The target is an RsaL-like HTH domain-containing protein from Betaproteobacteria: MARKKKLDFSGIADVRKKESINQSEFWTRYGVTQSGGSRYEAGRNIPKPLSILLWLHQSGKVADKDLADALK

The starting antibody Fv, with VH and VL each numbered sequentially, is: VH: QVQLVQSGAEVKKPGASVKVSCKGSGYDFIFYGMHWVRQAPGQRLEWIGEIAPARDETKYNQKFKGRVTLTVDISASTAYMELSSLRSEDTAVYYCARYAPFPGLNIWGQGTLVTVSS VL: DVVMTQSPLSLPVTPGEPASISCRSSQSLLGGPDYNFLNWYLQKPGQSPQLLIYGASKRYSGVPDRFSGSGSGTDFTLKISRVEAEDVGVYYCMQTLELPLTFGQGTKVEIK

All structures and binding effects described here are predicted by computation, and none has been measured.

Problem: What is VH R55M + VL G32Q likely to do to binding?

Solution: Likely diminish it, so the starting design remains the template, the best design so far. There, VH Arg55 in CDR-H2 lies against target Trp55 and Ser59 through Lys61, hydrogen bonding to Ser59 and Gly60. The backbone of VL Gly32 in CDR-L1 bonds to target Asp69. The variant cannot be placed reliably on the target, and either substitution could be responsible.

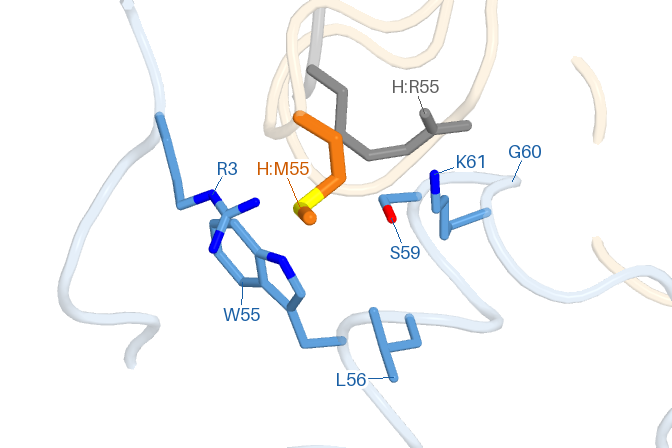
VH R55M is shown with the old side chain gray, the new one orange and target residues, including Trp55, Ser59 and Lys61, blue. In every panel, a dashed line is a polar contact in that particular model; a bond that most other predictions lack is treated as absent in the text.

Problem: After VH Y32S, is the binder predicted to attach better than before?

Solution: No, less well, and the template stays. VH Tyr32 in CDR-H1 rests against target Glu19 and hydrogen bonds to it and to the Val15 backbone. Serine's contacts are uncertain. It keeps a hydroxyl, but is probably too short to reach the same partners.

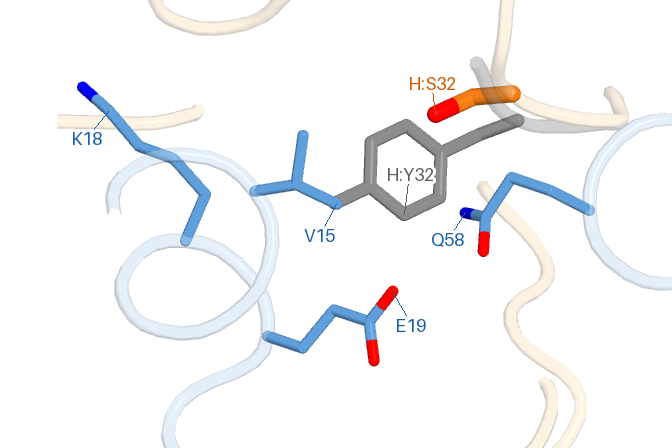
VH Y32S is laid onto the template's pose beside target Val15 and Glu19.

Problem: Does VH Y99T + VL S61G make a better or a worse binder?

Solution: A worse one, by prediction, and neither substitution is kept. VH Tyr99 in CDR-H3 presses against target Asp64 and hydrogen bonds to it, while VL Ser61 in CDR-L2 only grazes target Ser20. Losing the tyrosine's reach seems the likelier cause, but the trial neither separates the substitutions nor yields a dependable structure.

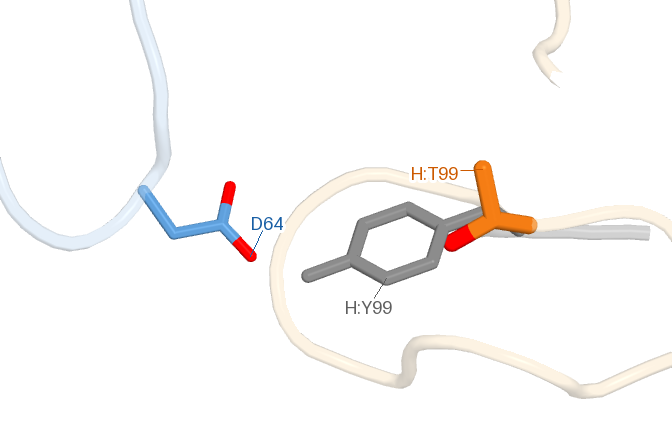
VH Y99T is shown with target Asp64.

Problem: How is VH F102K likely to affect binding?

Solution: It likely weakens it, so the template is unchanged. VH Phe102 in CDR-H3 nestles among target Arg29, His57, Asp64 and Ala68, with its backbone hydrogen bonded to Asp64. Where lysine would settle is unclear, but a flexible, charged chain is plausibly a poor replacement for a flat ring.

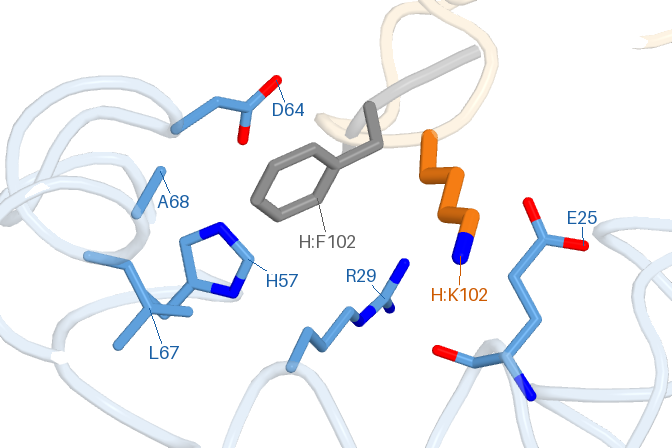
VH F102K is overlaid on the template's pose among target Arg29, His57, Asp64 and Ala68.

Problem: Would you expect tighter attachment after VH R55Q + F102R?

Solution: No, the predicted attachment is weaker, and the pair is dropped. Glutamine may fall short of VH Arg55's hydrogen bonds to target Ser59 and Gly60, while arginine at VH 102 would replace a ring with a positive charge near target Arg29. With no trustworthy pose, neither explanation can be singled out.

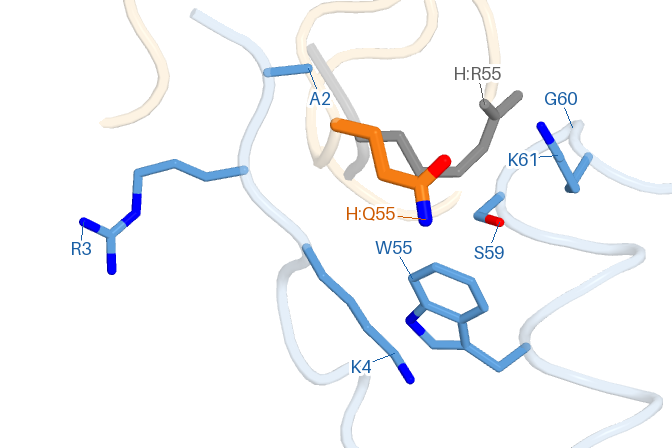
VH R55Q is laid onto the template's pose near target Trp55, Ser59, Gly60 and Lys61.

Problem: Is the binder better or worse with VH F102W?

Solution: It is predicted to be worse, so phenylalanine stays. Tryptophan preserves aromatic character, but its larger ring system may not fit between target Arg29, His57 and Asp64. Its actual contacts are unresolved, so crowding is only an inference.

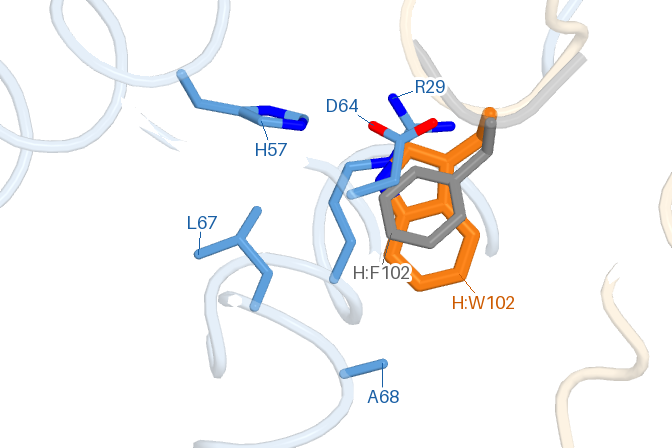
VH F102W is shown among target Arg29, His57, Asp64, Leu67 and Ala68.

Problem: What is VH R98E likely to do to binding?

Solution: Likely reduce it, and the template holds. VH Arg98 in CDR-H3 hydrogen bonds to the backbone of target Lys18. No reliable structure shows the glutamate, but its side chain cannot donate such a bond and may be repelled by nearby target Glu19.

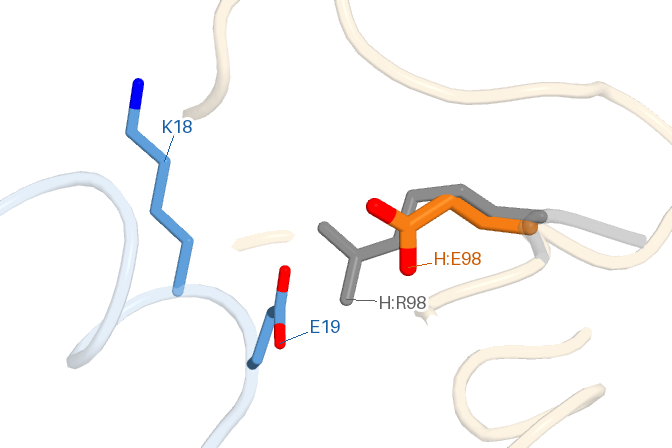
VH R98E is shown beside target Lys18 and Glu19.

Problem: Can you say whether the binder attaches better after VH Y32A?

Solution: It is predicted to attach less well, so tyrosine is retained. Alanine has neither the ring nor the hydroxyl with which VH Tyr32 engages target Val15 and Glu19. The new pose is uncertain, but alanine and serine together suggest that a small residue cannot do this job.

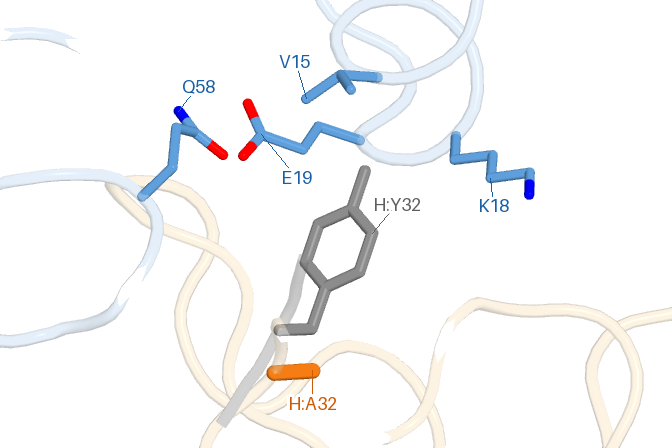
VH Y32A is shown with target Val15, Lys18, Glu19 and Gln58.

Problem: Does VH Y32S + F102H turn this into a better or a worse binder?

Solution: A worse binder in the prediction, and the template stays. The pair replaces both the tyrosine at target Glu19 and the phenyl ring at target His57, leaving no convincing bound arrangement. Since VH Y32S is unfavorable alone, the result says little about histidine itself.

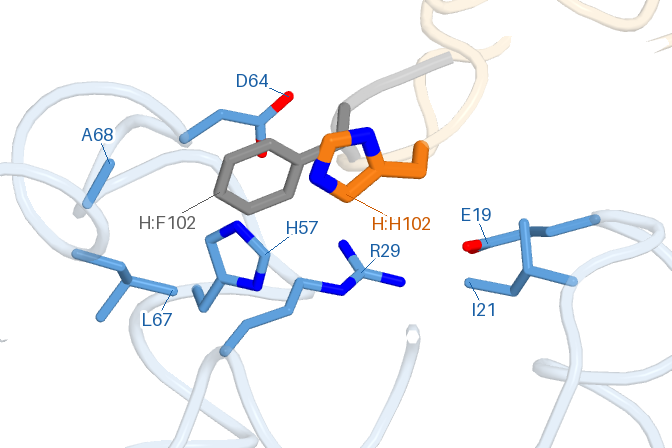
VH F102H is shown near target Arg29, His57 and Asp64.

Problem: What effect on binding should we expect from VH A54Y + P101F?

Solution: Likely a loss, so neither is carried forward. VH Ala54 in CDR-H2 bonds backbone to backbone with target Lys5. VH Pro101 in CDR-H3 leans on target His57, and its backbone bonds to Arg29. Bulky rings could disturb such close approaches, though the new contacts are unknown and the two effects cannot be separated.

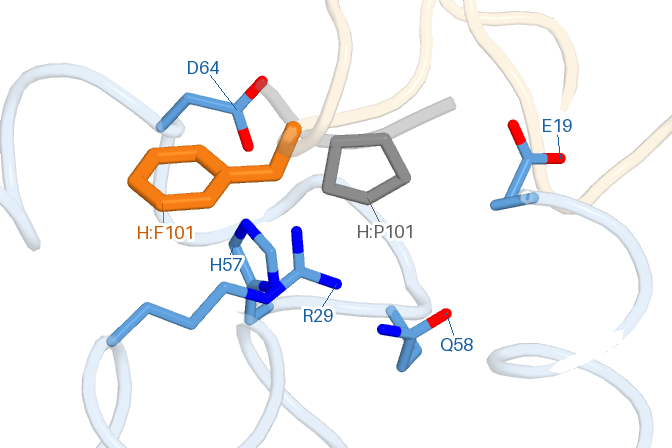
VH P101F is shown near target Arg29, His57 and Gln58.

Problem: After VH F31L + R55F, does the binder attach better than before?

Solution: Yes, it is predicted to, and this variant becomes the template. In CDR-H1, VH Leu31 keeps the old phenylalanine's contacts with target Leu7 and Gln58, including the backbone hydrogen bond, but gives up Asp8, Phe9 and Val15. VH Phe55 lies against target Lys4 and Lys61, without arginine's bonds to Ser59 and Gly60.

Elsewhere, VH Glu57 meets target Lys61 and VH Pro101 meets target Gln58. VH Gly26, VH Ile30 and VL Gly32 lose their respective links to target Lys18, Leu7 and Asp69. Removing a positive charge beside Lys61 while offering it a ring may outweigh these losses. Still, the earlier pairs that remove VH Arg55 fare worse, and neither substitution here can take the credit alone.

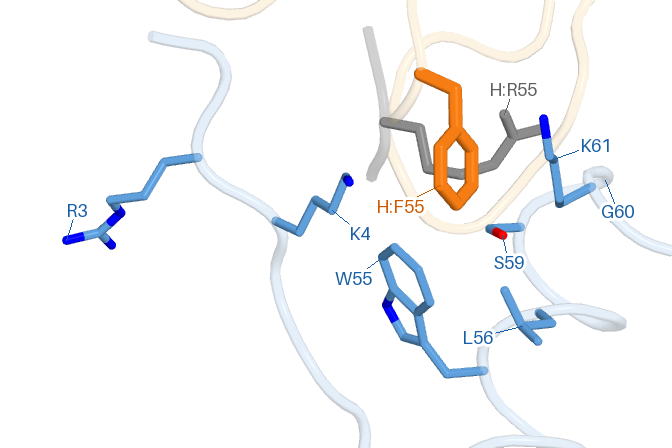
VH R55F is shown with target Lys4, Trp55, Ser59 and Lys61.

Problem: Will VH F102D + VL G32I give a better or a worse binder?

Solution: A far worse one, by prediction, and the pair is discarded. In the template, VH Phe102 sits against target Arg29, His57 and Asp64, whereas VL Gly32 only brushes target Ala68 and Lys72. Aspartate removes the ring and would put negative charge near Asp64, and isoleucine might strain a loop suited to glycine. Both ideas are tentative without a credible pose.

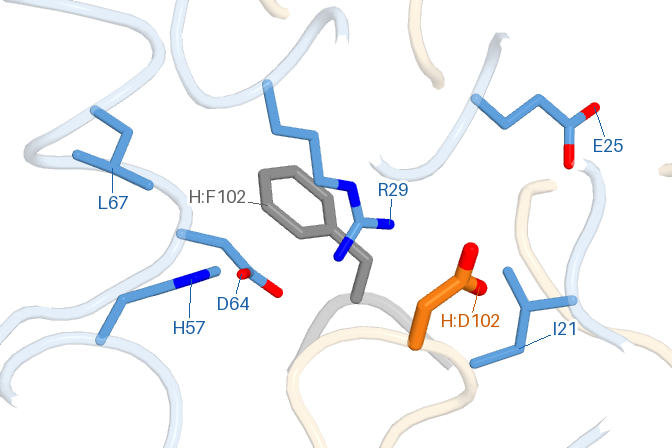
VH F102D is shown among target Arg29, His57, Asp64 and Leu67.

Problem: What is VH G33K likely to do to binding?

Solution: Likely enhance it, and it joins the template. VH Gly33 in CDR-H1 scarcely reaches target Ser59, whereas lysine extends to lie against Gly60. The backbone hydrogen bond from VL Gly32 to target Asp69 also returns. The lysine forms no modelled salt bridge, so its length may matter more than its charge.

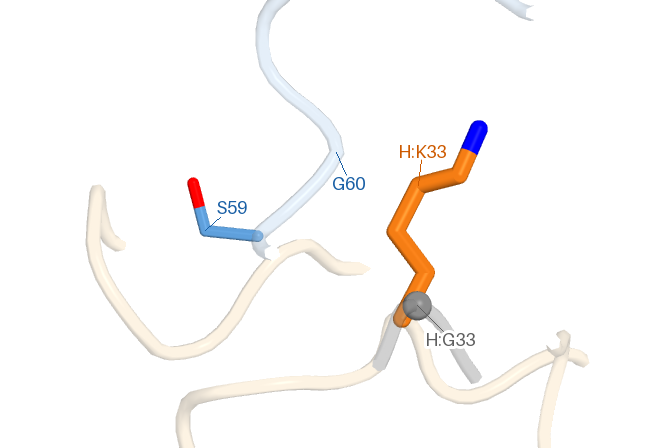
VH G33K is shown beside target Ser59 and Gly60.

Problem: Does the binder hold the target better after VH F55L?

Solution: No, it is predicted to hold less well, so the template keeps VH Phe55. That ring now rests on target Ser59 and Lys61. Leucine touches both and adds Gly60, and VH Ala54 gains Ser59, but VH Lys33 loses its contact with Gly60. That loss, or the loss of a flat aromatic face, may be the cost; the contacts alone do not settle it.

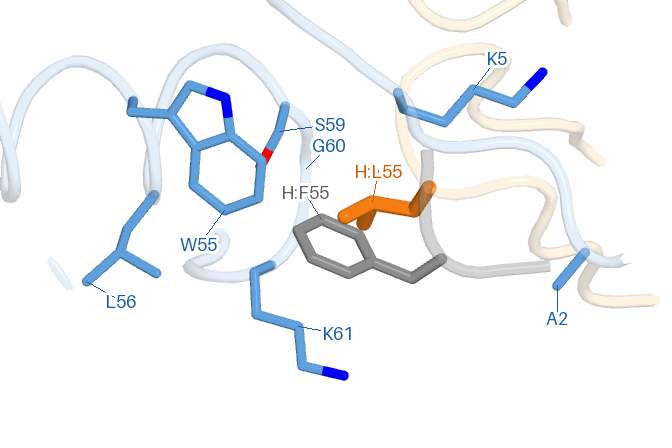
VH F55L is shown near target Ser59, Gly60 and Lys61.

Problem: Does VH P103I make the binder better or worse?

Solution: Better, by prediction, and the variant becomes the template. VH Pro103 in CDR-H3 only skims target Ile21 and Arg29, while isoleucine settles against Ile21. VH Phe102 also gains target Leu67, though VH Ala100 loses Glu19. The benefit could come from added hydrophobic contact or from freeing the loop of proline's backbone constraint.

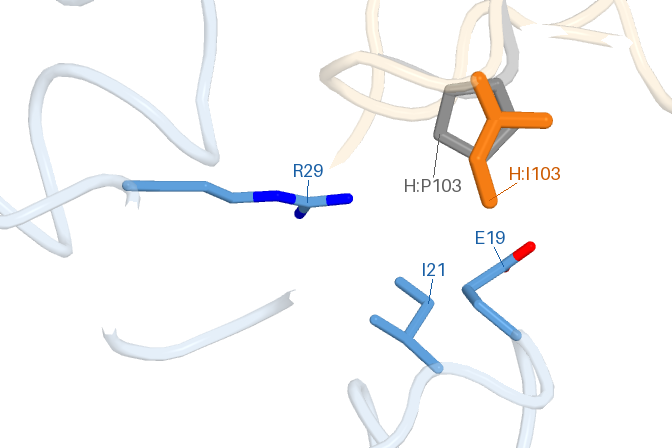
VH P103I is shown with target Glu19, Ile21 and Arg29.

Problem: What is VH I103N likely to do to binding?

Solution: Likely little or nothing, and the template keeps isoleucine. Asparagine gives up target Ile21 and only grazes Glu19, while VH Ile30 picks up target Arg3. A polar residue doing about as well suggests that replacing proline matters more than touching Ile21.

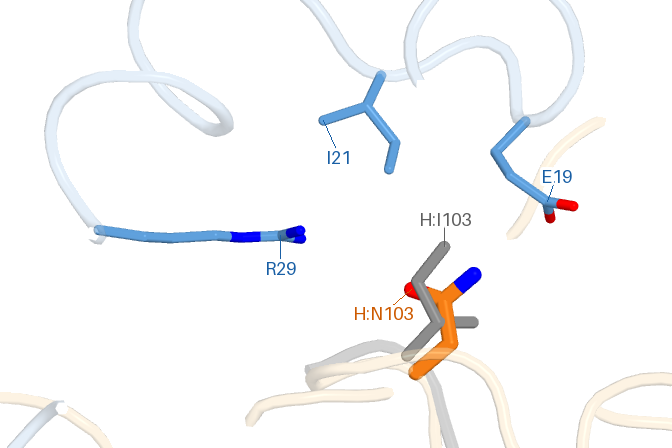
VH I103N is shown with target Glu19, Ile21 and Arg29.

The best design of the series carries VH F31L + G33K + R55F + P103I, with VL unchanged. It ranks far above the start in predicted binding, and its interface is modelled with moderate confidence.

Its sequence is: VH: QVQLVQSGAEVKKPGASVKVSCKGSGYDFILYKMHWVRQAPGQRLEWIGEIAPAFDETKYNQKFKGRVTLTVDISASTAYMELSSLRSEDTAVYYCARYAPFIGLNIWGQGTLVTVSS VL: DVVMTQSPLSLPVTPGEPASISCRSSQSLLGGPDYNFLNWYLQKPGQSPQLLIYGASKRYSGVPDRFSGSGSGTDFTLKISRVEAEDVGVYYCMQTLELPLTFGQGTKVEIK

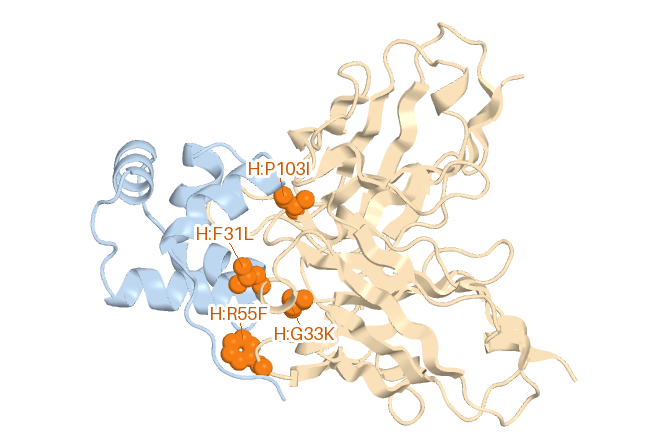
The whole final complex is shown with the target pale blue, the binder pale orange and the side chains that differ from the start as orange spheres.

What, then, does this target want from a binder? The predictions favor aromatic side chains of the appropriate size at the main contacts. VH Phe102 fits among target Arg29, His57, Asp64 and Leu67, and is preferred to both lysine and tryptophan. VH Tyr99 hydrogen bonds to Asp64, though it is only tested in a pair. Target Glu19 is best met by long hydrogen bond donors: VH Tyr32, and VH Arg98, which forms a salt bridge with it in the final model.

Along target Ser59 to Lys61, the predictions favor phenylalanine over leucine at VH 55 and lysine over glycine at VH 33, with VH Glu57 pairing with Lys61. Nearby, VH Leu31 gives target Leu7, Trp55 and Gln58 a nonpolar surface. VH 103 is more tolerant, taking isoleucine or asparagine in place of proline. VL Phe37 and Tyr54 add contacts around target Asp64 and Glu25 respectively, but no trial tests them.

The predictions argue against small residues at VH 32, an acid at VH 98, charge or extra bulk at VH 102, and proline at VH 103.